# Interface Chemistry of a Minibinder Against an Enterococcal IrrE-like Protein

The starting design is a 65-residue minibinder that lays its second and third helices across the strands and neighbouring loops of an IrrE N-terminal-like domain-containing protein from Enterococcus. All structures and outcomes here are computed predictions, untested by experiment.

Target sequence, possibly a single domain: MFKYLKEYVDFSVRVNDYISTIMLDNEISCESYNYSRIWKLMQSQGAVIRGFQFNDIASEQIAGLLIQDPLETTIGFNRELDEKSKNFIISHEITHYLFHMDKQNQLFYDTVRDIRSCEHKQLQEFQANIGASIILVPDRVLFYSLKKGWDLSQISDSFGISEDHLVMRLIQMMQANLGLSFRTAKKHTDLFCGTGRVTSVQLATKLEYQIERPNYFTEIV

Starting design: MNIKIVKFEVEKQMKKKGLSEEDQKIVKTFVPFILDPDGSSEEDIELMKRILRHFGLEEVFPYLN

Residues belong to the binder unless marked as the target's. Helix 2 runs from target Y109 to the target loop spanning N55 to I62. On helix 3, L47 rests against target F52, F54 and L65, while R50 forms salt bridges with target D69 and E72.

## The two helices and their connecting loop

The first step is E46W/F55S. E46 only grazes target L71, whereas F55 lies against target L107. Grafting the pair onto the starting design greatly loosens its predicted grip. W46 settles on target R50, F52 and T74, S55 finds no steady partner, and the binder shifts, losing backbone hydrogen bonds to target N55. Either the added bulk or the lost aromatic contact could be responsible.

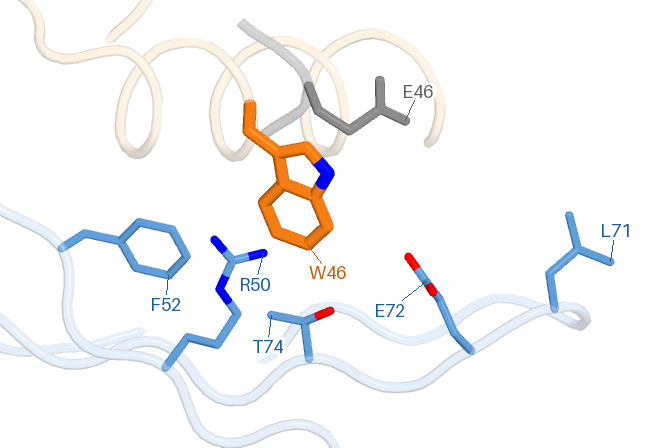
E46W beside target R50, F52, L71, E72 and T74, with the old side chain gray, the new one orange and target residues blue. The close-ups each come from a single predicted structure, whose polar contacts are dashed; some don't hold up in repeat predictions, and the text doesn't count them.

T29S/E43I replaces two residues with marginal contacts, T29 to target Y109 and E43 to target F52 and R79. When binding is modelled, the result is a loss relative to the running best. S29 brushes target I62, I43 makes no lasting contact, and F33 loses its backbone hydrogen bond to target N55, which may contribute to the decline.

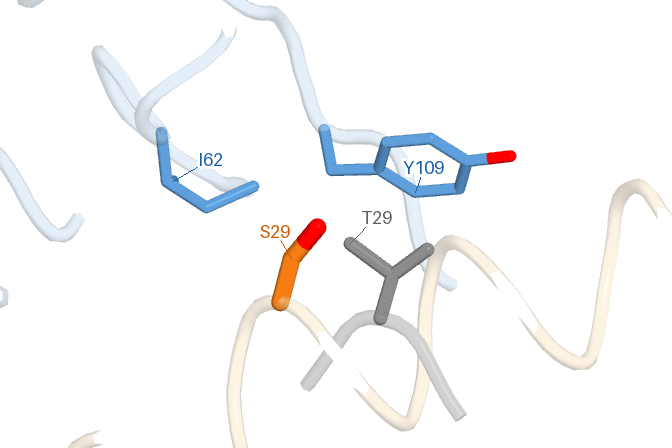
T29S with target I62 and Y109.

D36E lengthens a loop residue that just reaches target N55. In this binder, the mutation leaves predicted binding about the same. E36 hydrogen-bonds to target N55, but the L35 backbone stops doing so, suggesting an even trade.

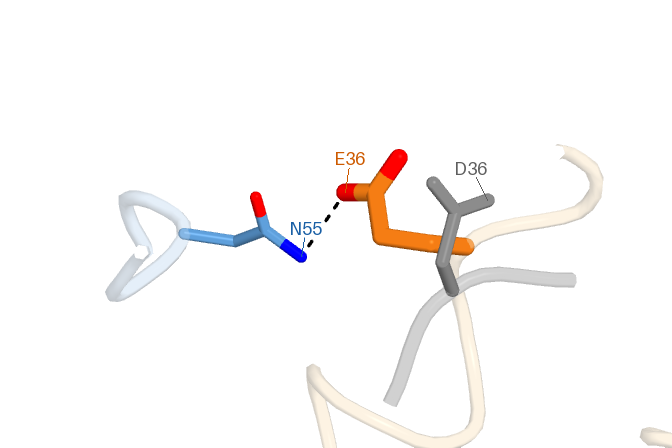
D36E with target N55.

D36S shortens the same lightly engaged aspartate. Grafting it onto the running best improves the predicted grip, and it is carried forward. S36 still only skims target N55, so the contacts do not explain the gain. Shedding a negative charge, which glutamate retains, may help.

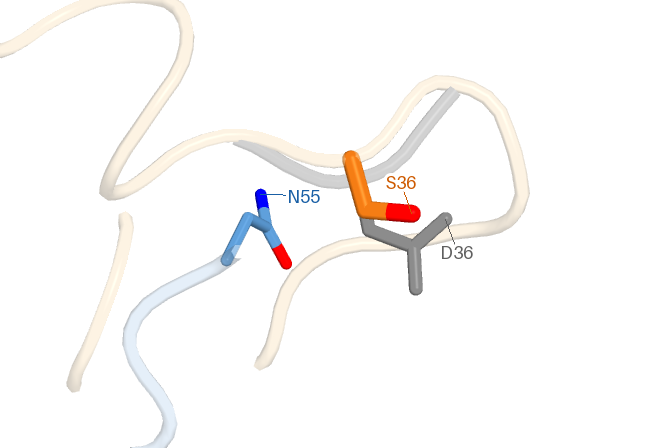
D36S with target N55.

## The central strands and the adjoining target loop

In F33L/I51V, the outgoing F33 lies against target N55, I57, E60 and I62, while I51 lightly meets target I67 and L107. The computed result for binding is a loss relative to the running best. L33 keeps the backbone bond to target N55 but packs against only target I57 and I62, and V51 no longer reaches target L107. Thinner packing at either site is a plausible cause.

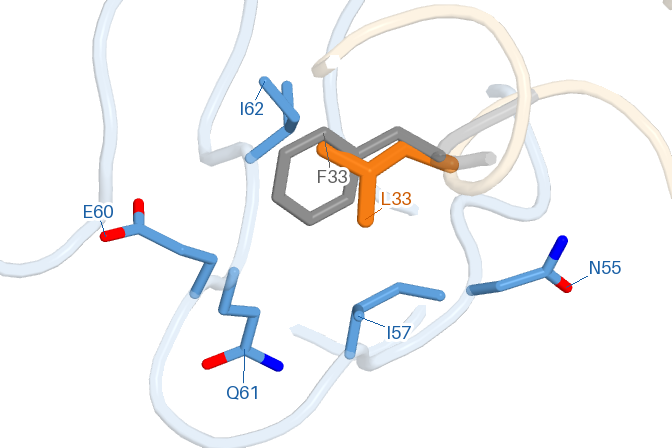
F33L with target N55, I57, E60, Q61 and I62.

R50W replaces the arginine that pairs with target D69 and E72 and hydrogen-bonds to target T74 and the backbone of target I67 and E72. In this binder, it sharply reduces predicted binding. The variant cannot be placed reliably on the target, probably because a bulky, neutral ring cannot satisfy this acidic site.

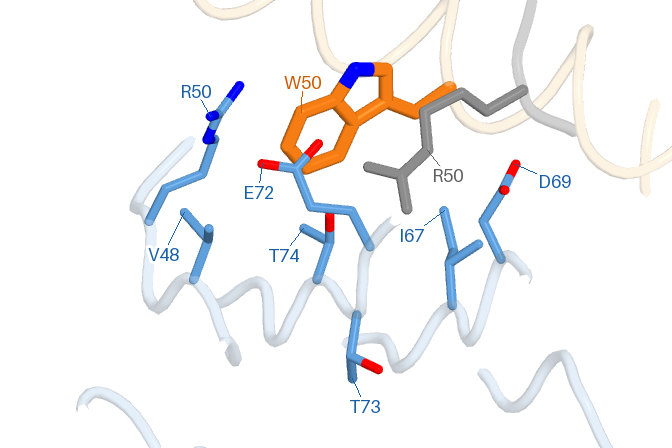
Binder R50W with target V48, R50, I67, D69, E72, T73 and T74.

F33L/I51L again changes the phenylalanine on the target loop and the isoleucine near target I67 and L107. Adding this pair to the running best greatly loosens its modelled grip. L33 behaves as before, and L51 now presses on target L107. The contacts do not explain the larger loss, but comparison with F33L/I51V suggests that side-chain shape matters at position 51.

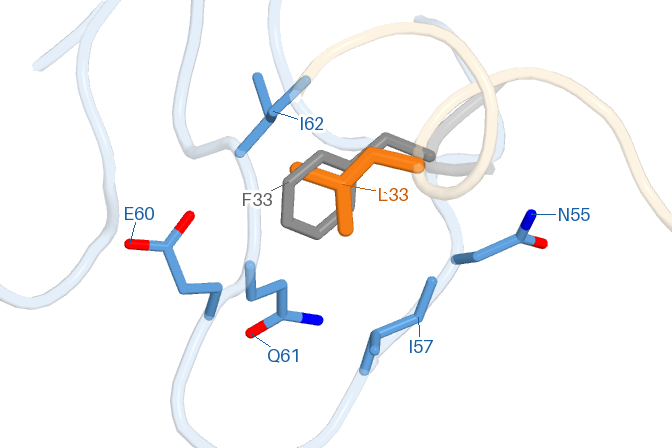
F33L, from F33L/I51L, with target N55, I57, E60, Q61 and I62.

L47Q puts an amide where leucine meets target F52, F54 and L65. Predicted binding shows a large loss against the running best. Of these partners Q47 retains only target F52, and helix 2 loses contacts with target N55 and I57. A polar group likely sits poorly on this hydrophobic patch.

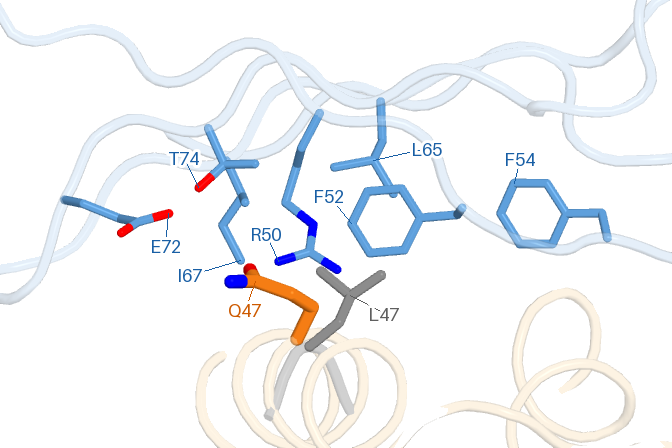
L47Q with target R50, F52, F54, L65, I67, E72 and T74.

## Helix 2 between target Y109 and the loop

T29L/F33M alters the threonine bordering target Y109 and the phenylalanine on the target loop. In this binder, the pair does not appreciably alter predicted binding. L29 packs against target Y109, and M33 preserves the backbone bond and most of the ring's contacts, so methionine appears an adequate substitute.

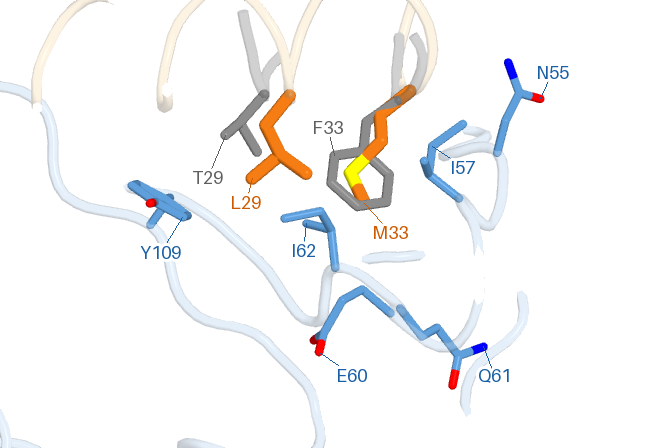
T29L and F33M with target N55, I57, E60, Q61, I62 and Y109.

I26S/F33M combines the same replacement of F33 with a mutation of I26, which leans on target Y109. Grafting both onto the running best improves its predicted grip, and they join D36S. S26 adds a hydrogen bond to target Y109, and M33 extends the loop contacts to target Q61. The previous step hints that the serine matters, although it is never tested alone.

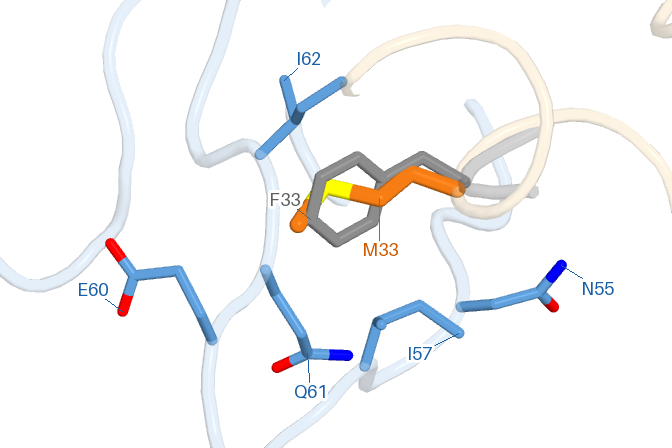
F33M with target N55, I57, E60, Q61 and I62.

M33G/R50K removes the side chain covering target I57, E60, Q61 and I62 and exchanges the arginine at the acidic site. The modelled result is approximate parity with the running best. G33 keeps the backbone bond to target N55, and K50 keeps both salt bridges without arginine's other hydrogen bonds. The backbone bond and the positive charge may therefore be the essential features.

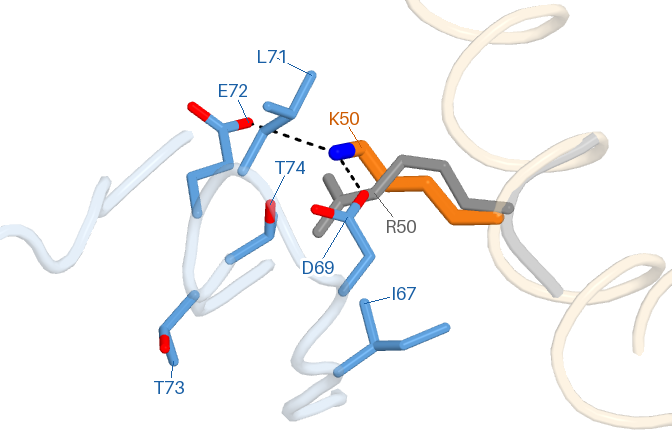
Binder R50K with target I67, D69, L71, E72, T73 and T74.

M33N/D44E changes that same methionine and an aspartate in faint contact with target F52 and Q53. In this binder, the pair boosts predicted binding and is retained. N33 packs against target I57, Q61 and I62 and adds hydrogen bonds to the backbone of target E60 and I62, while E44 merely brushes target Q53. An amide plausibly suits the loop's exposed backbone, though neither mutation is isolated.

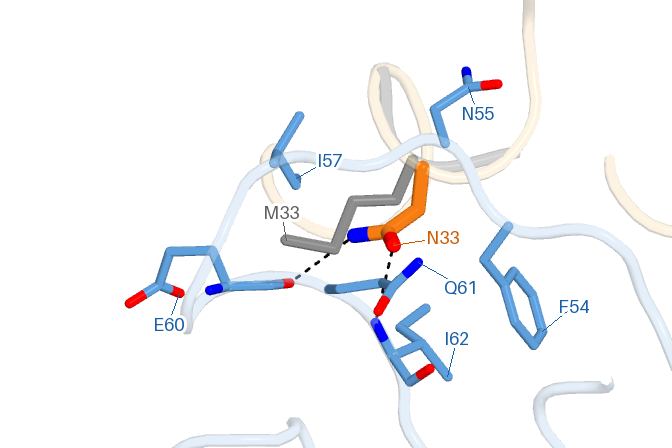
M33N with target F54, N55, I57, E60, Q61 and I62.

F30D/E44D replaces a ring lying on target I62, L107 and Y109 and restores aspartate near target Q53. Grafted onto the running best, the pair severely weakens the expected grip. D30 hydrogen-bonds to target Y109 but loses the other two partners, while D44 bonds to the backbone of target Q53 and pairs with target R79. Earlier running bests tolerate D44, so a charge on the hydrophobic surface beneath position 30 is the likelier, though unproven, cause.

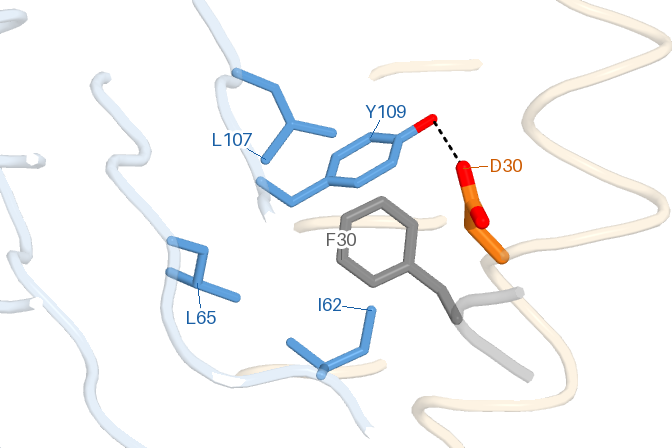
F30D with target I62, L65, L107 and Y109.

## The contact face of helix 3

L47I reshapes the leucine, which now rests on target F52 and L65. Computed binding is roughly level with the running best. I47 keeps only target F52, as Q47 does, which suggests that nonpolar character matters more here than the exact contacts.

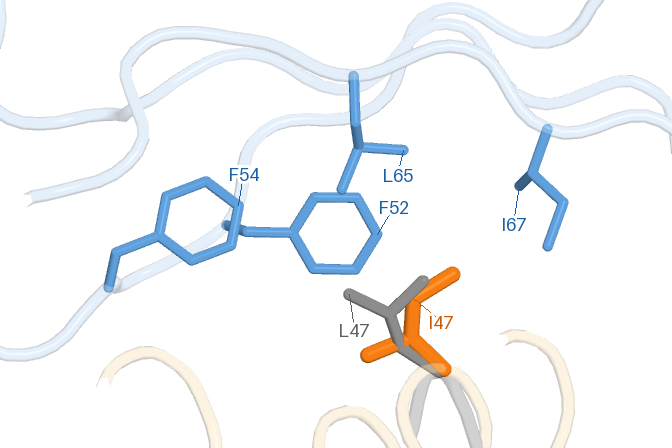
L47I with target F52, F54, L65 and I67.

E46T shortens a glutamate that now lies against target L71. In this binder, it leaves predicted binding essentially unaltered. T46 only grazes target L71, so that packing seems dispensable.

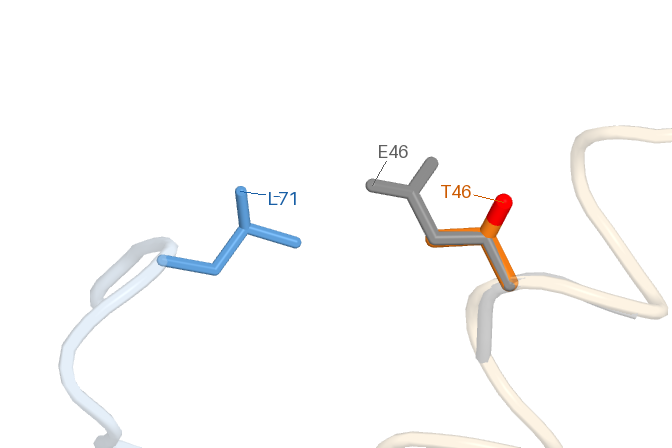
E46T with target L71.

H54Y enlarges a ring that sits on target Q106 and L107. Grafting it onto the running best leaves the predicted grip about the same. Y54 also reaches target N105, but this extra contact apparently adds little.

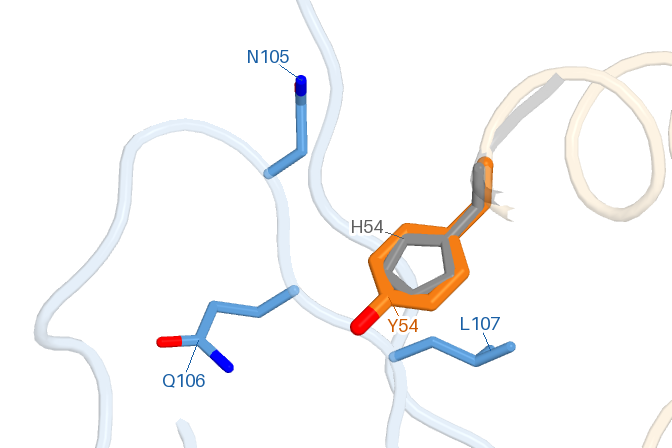
H54Y with target N105, Q106 and L107.

## The assembled interface

The overall best design carries I26S/F33N/D36S/D44E. It is predicted to bind far better than the starting design, with a confidently modelled interface.

Final design: MNIKIVKFEVEKQMKKKGLSEEDQKSVKTFVPNILSPDGSSEEEIELMKRILRHFGLEEVFPYLN

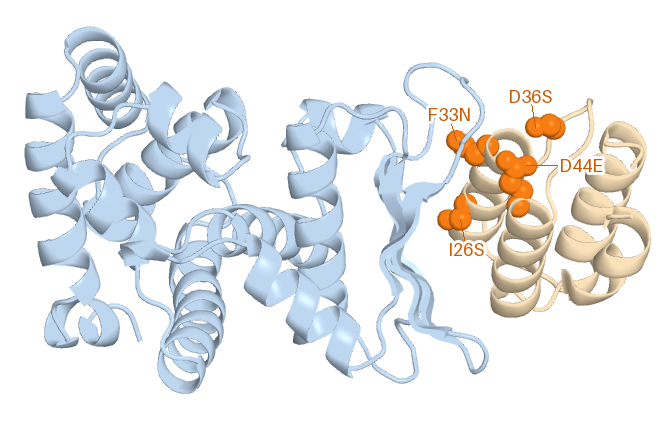
The final complex, with the target pale blue, the binder pale orange and side chains that differ from the start as orange spheres.

The predictions favor a positive side chain at position 50, arginine or apparently lysine, facing target D69 and E72. They also favor nonpolar packing, with leucine or isoleucine at 47 against target F52 and phenylalanine at 30 against target I62, L107 and Y109. Around these anchors, the preferred design uses polar contacts: backbone bonds from positions 32, 33 and 35 to target N55, asparagine at 33 for the target loop's backbone, and serines at 26 and 36, which in the final model hydrogen-bond to target Y109 and N55 respectively.

The predictions disfavor tryptophan at 50 and glutamine at 47. Paired mutations also argue, less certainly, against a charge at 30, leucine at 33 alongside a replacement of I51, and bulk at 46 combined with the loss of F55.